# Reading a nanobody's grip on a NUDIX hydrolase, one mutation at a time

The target is a NUDIX hydrolase from Saprospirales, possibly just one domain of the protein. The binder is a nanobody, a single antibody domain that reaches its target mostly through three loops, CDR1 to CDR3. Every structure here is modelled, and every verdict on binding is a prediction computed from such a model, not a measurement.

Target sequence: MVILRHQQHFLLLKRIKPPYVGSYLPVGGKLEPFEDPRTAAIRELKEETGLEITALKYGGSLMESSPIDYNWQCNIYIADIDFIVPPPCPEGDLEWIAFADVPNVPTPPTDFTVYQYLMEEKPFAFNAVYDAEMNLVFMDEELTGIRILG

Starting nanobody: QVQLQESGGGLVQTGGSLRLSCKASGRSPSAYDMAWSRQAPGKQREFVASINHSGSYTYYSGSVKGRFTVSRDNAKETVYLQMNDLKPEDSAVYYCAAWPLGSFSPYSDDYTYWGRGTQVTVSS

Backbone model:
């Protein structure tokens, strides 16, 4: 997963394909076999946007689990880029979102906390646990041991 | 596991209407975002319409916008596709799909659940 930043703005993808249609998410994807997470982030960014950006900072991790068939771990990178006119993307519309506007756009439940930590340049390893209805039960920040949500 | 069963397909004349249903079983559909896709013989599956878990947001492909309406009744665990002003090019197998509401569901097909499909045939 890669979050693109210019000054006080993120370049986020407003999805037009399920799931989370109408919500603002980072660009990203699944690892290929034998691929490290940094290489995967660079590849997915190029595939979805055409951008060839290799200077990535490691932002942190987000782990998600549930008692159902949903279990996921993600490495989150951030790239500081110059301003660009958002390129076309087959998965949706790329939009520059000001940090002040992030609370006002639809996001997945845990992504808001990720954006807050990135805005504050705080490291994170989030552990998010869902119930069988996919309601967030709690989220802990594992580096500090602090309960963030729940 | 969530299981999806489409129904309501059939043969209809050009200009006619059909209402498709997608019933979820095993798990509450309120835990899922839902969509309709279709596939005509010899063609790739194409997106038709989607609806978020609460029903508050919907999206339509350009080919169906203004003619089709997606809706959901979470108490009945069912998603609907109302198809009006049907055209021969709407003939296809219609599939419903579900995605769990995790932050990373958009990034992998591993958590996408598909129904078996229902045939819609529009005669001229």
């Amino acid at each position: 997963m890669v979050i693109l930043r210019h000054q006080q703005h993120f370049l986020l993808l407003k999805r037009i394909k399920p799931p989370y249609v109408g919500s603002y998410l980072p660009v990203g994807g699944k690892l290929e076999p034998f691929e490290d997470p940094r290489t995967a982030a660079i590849r997915e960014l190029k595939e979805e946007t055409g951008l060839e950006i290799t200077a990535l900072k490691y932002g942190g991790s987000l782990m998600e689990s549930s008692p159902i068939d949903y279990n996921w771990q993600c490495n989150i990178y951030i790239a500081d880029i110059d301003f660009i006119v958002p390129p076309p993307c087959p998965e949706g519309d790329l939009e520059w979102i000001a940090f002040a506007d992030v609370p006002n756009v639809p996001t997945p439940p845990t992504d808001f906390t990720v954006y807050q930590y990135l805005m504050e340049e705080k490291p994170f390893a989030f552990n998010a646990v869902y119930d069988a209805e996919m309601n967030l039960v709690f989220m802990d920040e594992e580096l500090t041991g602090i309960r963030i949500l729940g | 596991q969530v299981q999806l069963q489409e129904s309501g397909g059939g043969l209809v004349q050009t200009g006619g209407s059909l209402r498709l249903s997608c019933k979820a079983s095993g798990r509450s559909p309120s835990a899922y975002d839902m969509a309709w896709s279709r596939q005509a013989p010899g063609k790739q599956r194409e997106f038709v319409a989607s609806i978020n878990h609460s029903g508050s947001y919907t999206y339509y492909s350009g080919s169906v916008k203004g003619r089709f309406t997606v809706s959901r009744d979470n108490a009945k665990e069912t998603v609907y596709l109302q198809m009006n002003d049907l055209k021969p090019e709407d003939s296809a197998v219609y599939y419903c799909a579900a995605w769990p509401l995790g932050s990373f569901s958009p990034y992998s097909d591993d958590y996408t659940y598909w129904g078996r499909g229902t045939q819609v045939t529009v005669s001229s």

Numbering is sequential along each chain. In the starting model, CDR3 does most of the work. Its Trp99 and Pro106 lie against the target's proline-rich loop at Pro18 and Pro19, Phe104 reaches Met1 and Leu62, and Tyr111 sits by Asp69 and Tyr70. Asp110 forms a salt bridge with the target's Lys30. CDR1 and CDR2 add contacts around Pro18, Tyr20 and Val21. Each round makes one mutation in the current best design, the parent.

## Ser50 to Met

Ser50, in CDR2, is a small polar residue resting against the target's Pro18. How would a longer, greasy Met change the binder's engagement with the target?

It is predicted to leave engagement about unchanged, so the parent stays. Met50 makes only a light contact with Val21. Nearby, Asp33 loses its hydrogen bond to the backbone of Tyr20, while Ser30 gains one to Glu133. These changes may roughly offset each other.

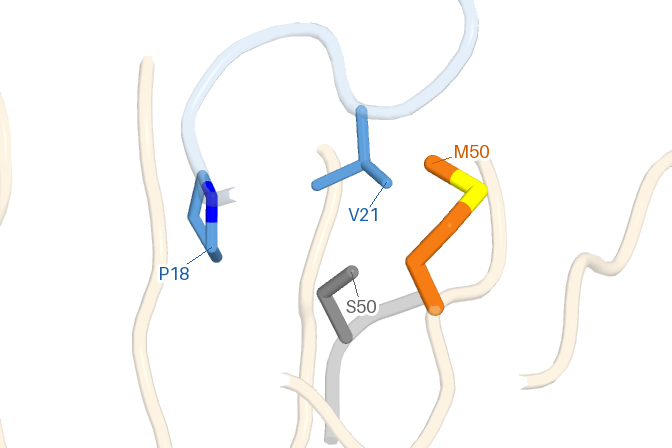
Ser50 to Met, with the old side chain in gray, the new one in orange, and the target's Pro18 and Val21 in blue. In every panel, a dashed line is a polar contact in that particular model; the text follows the consensus of the predictions, so the two can differ.

## Tyr111 to His

Tyr111, late in CDR3, lies against the target's Asp69 and Tyr70. His keeps a ring, but a smaller and more polar one. Does the binder become less sticky toward the target?

Yes, less sticky, by prediction, and the parent stays. The model doesn't place His111 confidently, so there are no new contacts to interpret. The smaller ring may simply fill this spot less well.

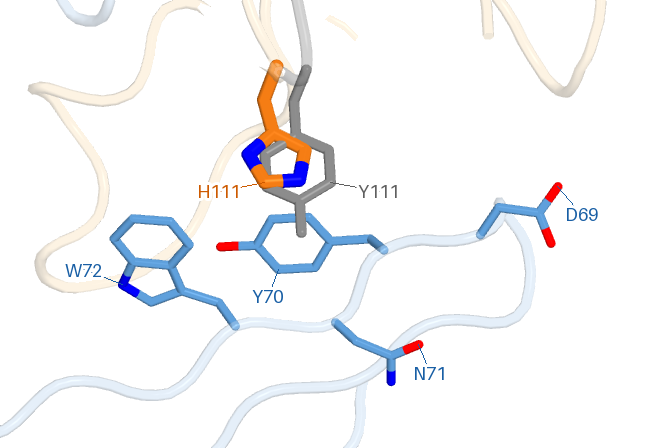
Tyr111 to His, shown with the target's Asp69, Tyr70, Asn71 and Trp72.

## Arg27 to Asp

Arg27, in CDR1, lightly touches the target's Ile68 and Ala132. Asp is shorter and swaps a positive charge for a negative one. Would you agree with a colleague who expects this variant to bind more poorly than the parent?

The prediction sides with the colleague: binding is weaker, and the parent stays. Asp27 has no reliable position in the model. One plausible reason is charge, since the target's own acids Asp69 and Glu133 are close by.

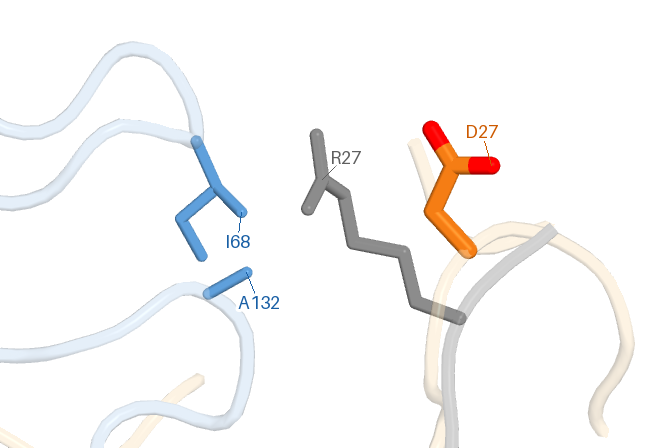
Arg27 to Asp, shown with the target's Ile68 and Ala132.

## Tyr107 to Leu

Tyr107, in CDR3, packs against the target's Gly28 and Gly29, and its side chain hydrogen-bonds to the backbone of Pro26. Leu can't make that bond. What consequence would you predict for target engagement?

Probably no real change, according to the model, and the parent stays. Leu107 rests on Arg15 and Gly28 instead. Asp33, Ala35 and Ser50 lose contacts, while Phe47, Trp99 and Pro100 gain some, so the losses may be balanced elsewhere.

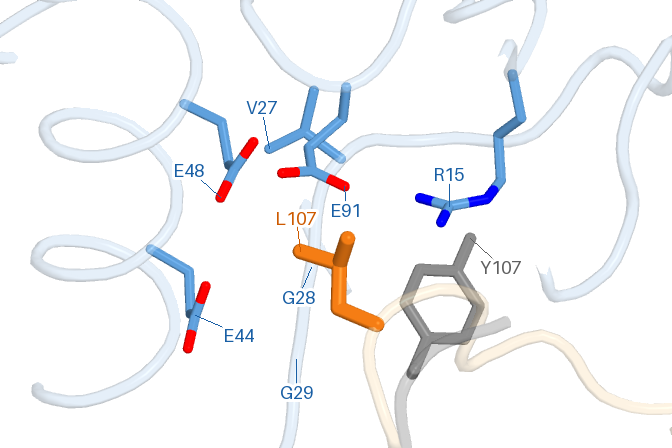
Tyr107 to Leu, shown with the target's Arg15, Val27, Gly28, Gly29, Glu44, Glu48 and Glu91.

## Ala35 to Leu

Ala35, in CDR1, is a small residue sitting against the target's Pro18. How would the bulkier Leu change the binder's engagement?

Predicted engagement stays about the same, and so does the parent. Leu35 still meets Pro18 and no other target residue. Phe104 picks up contacts with Pro26, Ile76 and Val114, while Pro106 loses Leu25. The extra bulk seems to be tolerated without being useful.

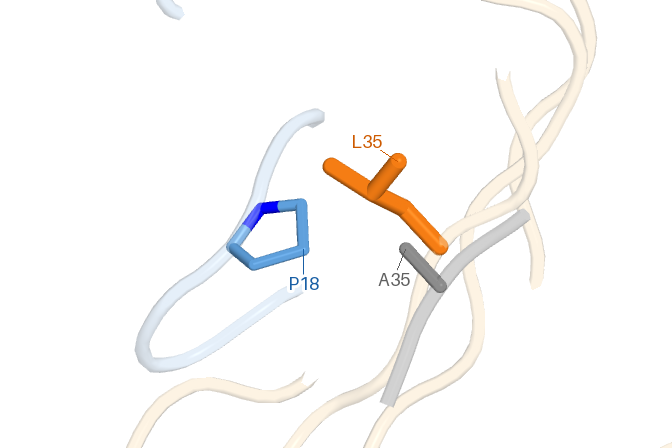
Ala35 to Leu, shown with the target's Pro18.

## Pro100 to Leu

Pro100, in CDR3, touches the target's Met134. Leu is also hydrophobic, but its side chain is longer and more flexible. With this variant, does the binder become less sticky?

No, it is predicted to become much stickier, and Leu100 is carried forward in a new parent. Leu100 keeps Met134 and adds Ile68 and Tyr70, although Ala35 and Ser50 both let go of Pro18. The likely gain is a better hydrophobic fit in this greasy patch.

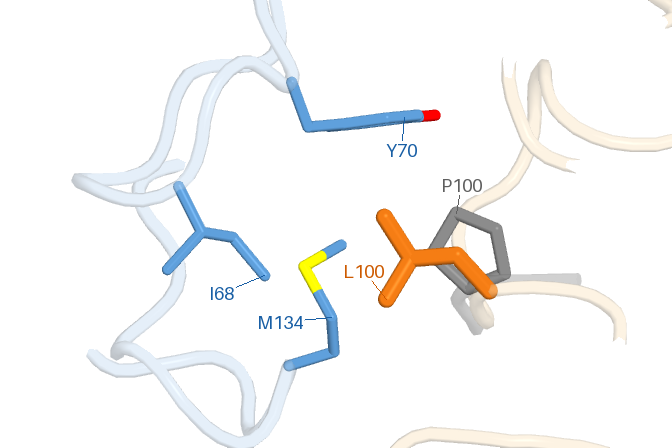
Pro100 to Leu, shown with the target's Ile68, Tyr70 and Met134.

## Gly102 to Leu

Gly102 sits two residues further along CDR3. It has no side chain, and its backbone hydrogen-bonds to the target's Tyr20. A colleague thinks Leu here would bind more poorly than the parent. Is that right?

Your colleague's view matches the prediction: binding is far weaker, and the parent stays. Leu102 does pack on Tyr70 and Met134, but the bond to Tyr20 goes, and Leu100 loses Tyr70. There may be too little room here for a bulky side chain.

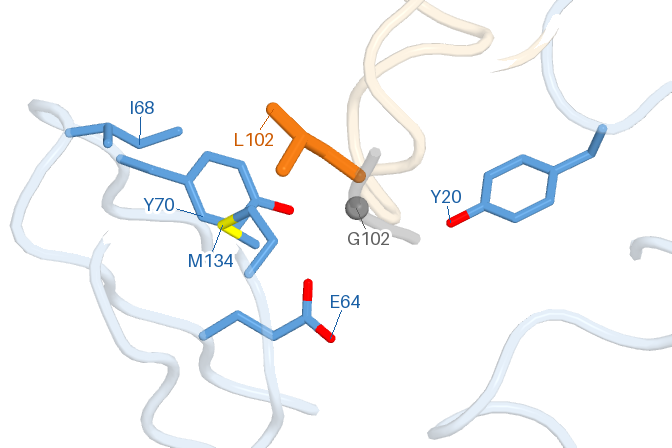
Gly102 to Leu in the Leu100 parent, shown with the target's Tyr20, Glu64, Ile68, Tyr70 and Met134.

## Tyr111 to Leu

In the current parent, Tyr111 packs on the target's Tyr70 and Trp72 and hydrogen-bonds to Trp72 and to the backbone of Asp69. Leu is hydrophobic but has neither ring nor hydroxyl. What would you predict for engagement?

Probably weaker engagement, and the parent stays. Leu111 reaches Tyr70 and Met134, but both hydrogen bonds are gone and the whole modelled pose shifts. Leu has no polar group to replace them, which probably contributes.

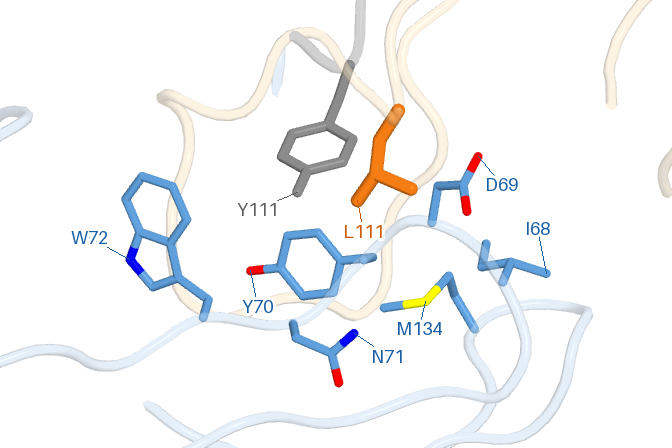
Tyr111 to Leu, shown with the target's Ile68, Asp69, Tyr70, Asn71, Trp72 and Met134.

## Trp99 to Tyr

Trp99, in CDR3, lies against the target's Pro18 and Pro19. Tyr is also aromatic, but smaller, and it carries a hydroxyl. How would this swap change engagement?

It is predicted to strengthen engagement, and Tyr99 joins Leu100 in the new parent. The listed contacts are the same two prolines as before, so they don't explain the gain. A smaller ring may simply fit more comfortably.

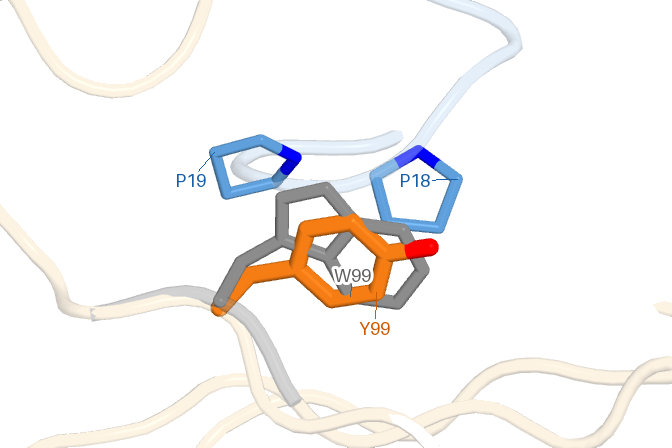
Trp99 to Tyr, shown with the target's Pro18 and Pro19.

## Gly102 to Ile

In this parent, Gly102 only brushes the target's Tyr20, Glu64, Tyr70 and Met134. Ile is bulky and branched close to the backbone. Does the variant become less sticky toward the target?

Yes, far less sticky by prediction, and the parent stays. That happens even though Ile102 packs on Tyr70 and Met134 and its backbone hydrogen-bonds to Tyr20. Leu100 loses Ile68. Crowding again looks likely, and the added contacts don't make up for it.

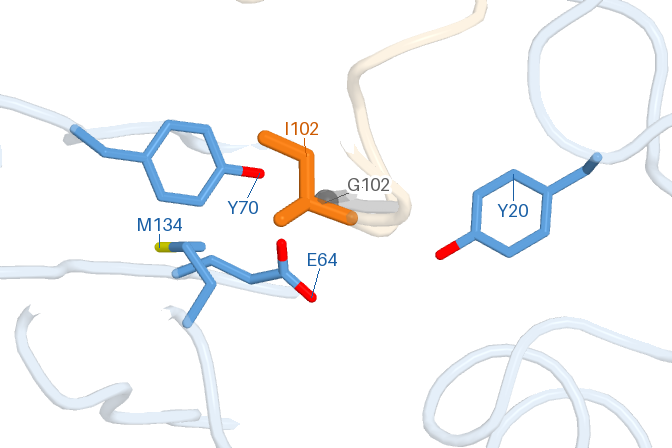
Gly102 to Ile, shown with the target's Tyr20, Glu64, Tyr70 and Met134.

## Leu100 to Tyr

Leu100 packs on the target's Ile68, Tyr70 and Met134. Tyr is larger, flat and partly polar. Is a colleague right to think it would bind more poorly than the parent?

Yes, as far as the model can tell: predicted binding is far weaker, and Leu100 stays. Tyr100 keeps only Ile68, and in CDR1 Arg27 and Ala31 lose contacts too. A rigid ring probably suits this patch less well than a compact, flexible side chain.

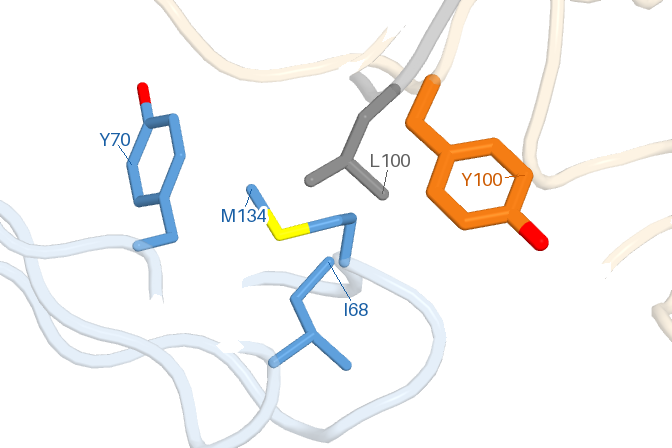
Leu100 to Tyr, shown with the target's Ile68, Tyr70 and Met134.

## Tyr99 to Ser

Tyr99 rests on the target's Pro18 and Pro19. Ser keeps a hydroxyl but loses the ring. What consequence would you predict for engagement?

Probably weaker engagement, and the parent stays. Ser99 still touches both prolines, and Asp33 even gains contacts with Pro18 and Val21. The likely loss is aromatic surface, which a side chain as small as Ser can't supply.

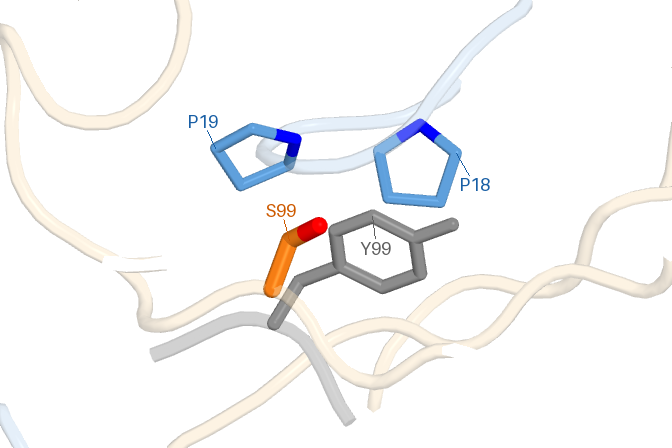
Tyr99 to Ser, shown with the target's Pro18 and Pro19.

## Gly102 to Leu, now beside Tyr99

Leu returns at position 102, this time in the parent with Tyr99, where Gly102 lightly touches Tyr20, Glu64, Tyr70 and Met134. How would it change engagement here?

It is predicted to weaken engagement greatly, and the parent stays. Leu102 packs on Tyr70 and Met134, and its backbone bonds to Tyr20, so a missing hydrogen bond can't be the whole story. Leu100 loses Ile68 and Ala31 loses Glu133 and Met134, which is consistent with crowding.

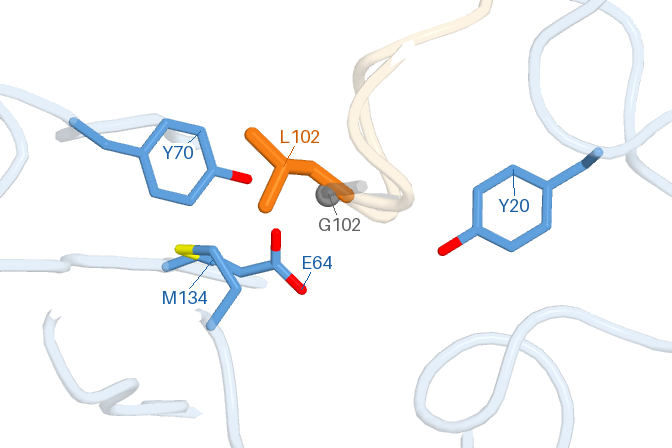
Gly102 to Leu in the parent with Tyr99, shown with the target's Tyr20, Glu64, Tyr70 and Met134.

## Phe104 to Gly

Phe104, in CDR3, packs on the target's Met1, Leu62, Glu64, Trp72 and Cys74, and its backbone hydrogen-bonds to Tyr70. Gly removes the whole side chain. Does the binder become less sticky?

No, it is predicted to become stickier, and Gly104 is carried forward alongside Tyr99 and Leu100. The backbone bond to Tyr70 remains. Arg27 gains a salt bridge with Asp69, and Leu101 reaches Met134. The contacts don't fully explain the gain, but a more flexible loop may help its neighbours settle.

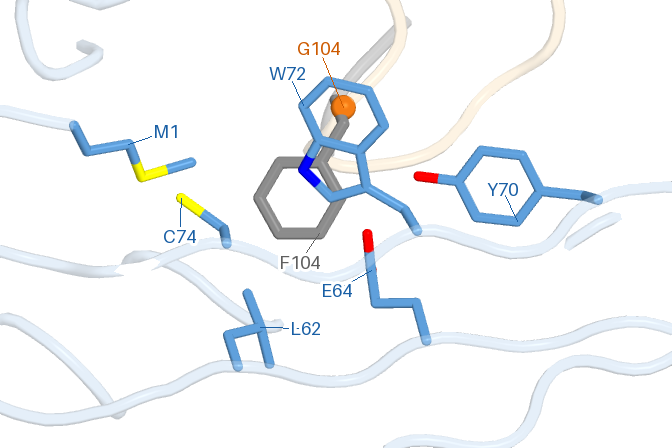
Phe104 to Gly, shown with the target's Met1, Leu62, Glu64, Tyr70, Trp72 and Cys74.

## Ser108 to Asp

Ser108, in CDR3, packs on the target's Trp72. Asp brings a negative charge close to Lys30. A colleague suspects poorer binding than the parent. Do you agree?

The prediction doesn't: binding is comparable, and the parent stays. Asp108 keeps Trp72 and forms a salt bridge with Lys30. That lysine already pairs with the binder's Asp110, so a second acid may add little.

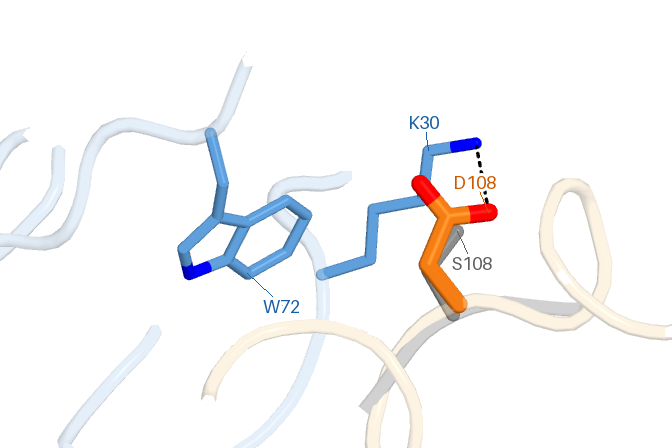
Ser108 to Asp, shown with the target's Lys30 and Trp72.

## Gly102 to Leu, now beside Gly104

With Gly104 in the parent, the backbone of Gly102 hydrogen-bonds to Tyr20. The neighbouring loop has changed, so what would you predict for Leu at 102 now?

Probably much weaker engagement, and the parent stays. Leu102 packs on Glu64, Tyr70, Tyr130 and Met134, yet the bond to Tyr20 disappears, as does Arg27's salt bridge with Asp69. Bulk still seems to be the problem, even beside a flexible glycine.

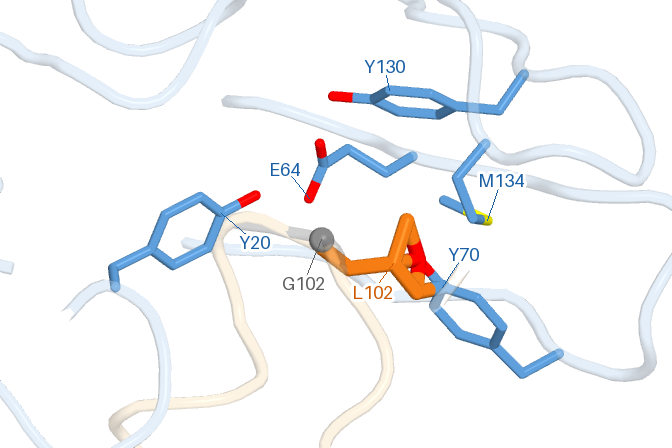
Gly102 to Leu in the parent with Gly104, shown with the target's Tyr20, Glu64, Tyr70, Tyr130 and Met134.

## Pro106 to Glu

Pro106, in CDR3, packs on the target's Arg15, Pro19, Tyr20 and Leu25. Glu is flexible and negatively charged. How would it change engagement?

Predicted engagement is about unchanged, and the parent stays. Glu106 forms a salt bridge with Arg15 and keeps Pro19. Meanwhile Tyr107 loses its bond to Pro26, and Asp110 loses its salt bridge with Lys30. The new charge pairing may only pay for what is lost.

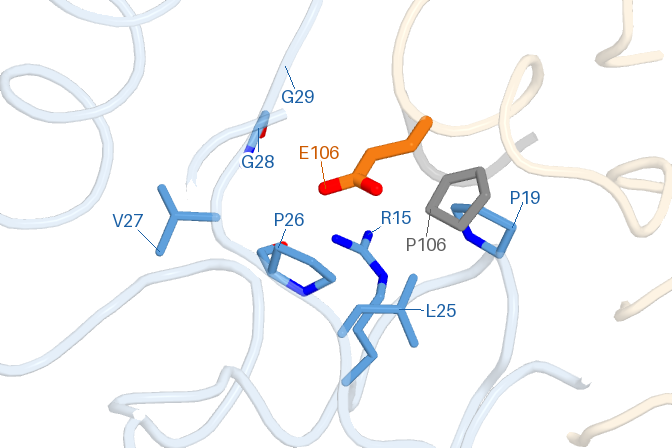
Pro106 to Glu, shown with the target's Arg15, Pro19, Leu25, Pro26, Val27, Gly28 and Gly29.

## Tyr107 to His

Tyr107 now packs on the target's Met1, Gly28, Gly29 and Trp72, with its side chain hydrogen-bonded to the backbone of Pro26. His is smaller but can still form hydrogen bonds. Does the binder become less sticky?

No, it is predicted to be about equally sticky, and the parent stays. His107 keeps Gly28, Gly29 and Trp72 and bonds to the backbone of Gly28 instead. One polar ring seems able to stand in for the other.

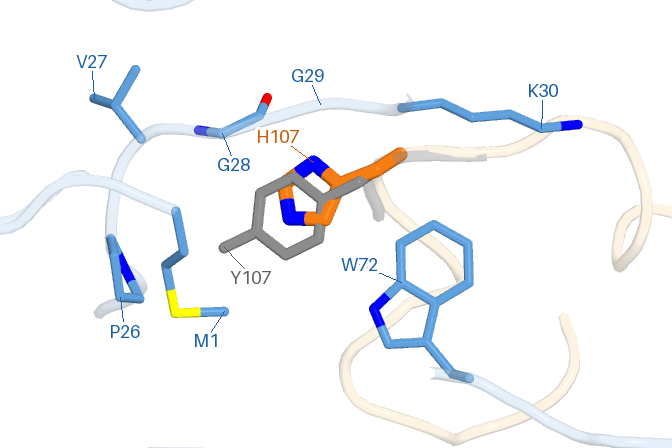
Tyr107 to His, shown with the target's Met1, Pro26, Val27, Gly28, Gly29, Lys30 and Trp72.

## The best design and what this target wants

The overall best design is the parent carrying Tyr99, Leu100 and Gly104, predicted to bind far more strongly than the starting nanobody.

Final nanobody: QVQLQESGGGLVQTGGSLRLSCKASGRSPSAYDMAWSRQAPGKQREFVASINHSGSYTYYSGSVKGRFTVSRDNAKETVYLQMNDLKPEDSAVYYCAAYLLGSGSPYSDDYTYWGRGTQVTVSS

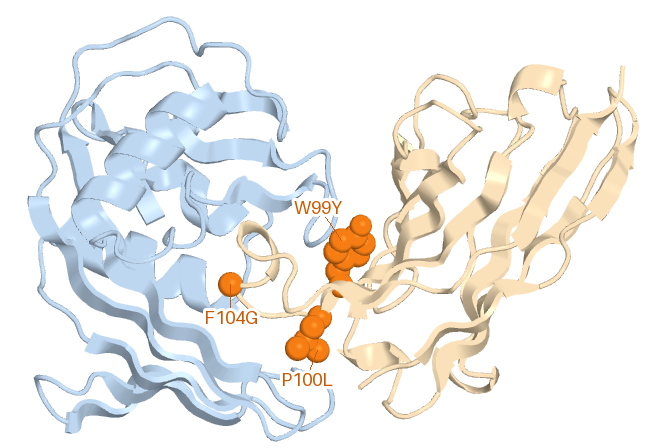
The whole modelled complex, with the target in pale blue, the binder in pale orange, and the side chains that differ from the start as orange spheres.

The predictions favor a CDR3 that is greasy in the right places and slim in others. Position 100 wants a compact, flexible hydrophobic side chain against Ile68, Tyr70 and Met134: Leu beats both Pro and Tyr. Position 99 wants a medium-sized aromatic against Pro18 and Pro19, with Tyr ahead of both Trp and Ser. Position 111 favors Tyr, which offers a ring and a hydroxyl near Tyr70 and Trp72; His and Leu both do worse.

Position 102 should stay Gly. Leu is predicted to be far worse in three different parents, and Ile in one, even when they gain contacts. Gly also beats Phe at 104, though only that one swap was tried and its reason remains unclear.

In CDR1, keep Arg27 near the acidic Asp69 and Glu133, and avoid a negative charge there. Positions 35, 50, 106, 107 and 108 tolerate the changes tried, so they look like poor places to seek large gains with similar swaps. Above all, don't judge a mutation by its new contacts alone: what it disturbs nearby can matter more.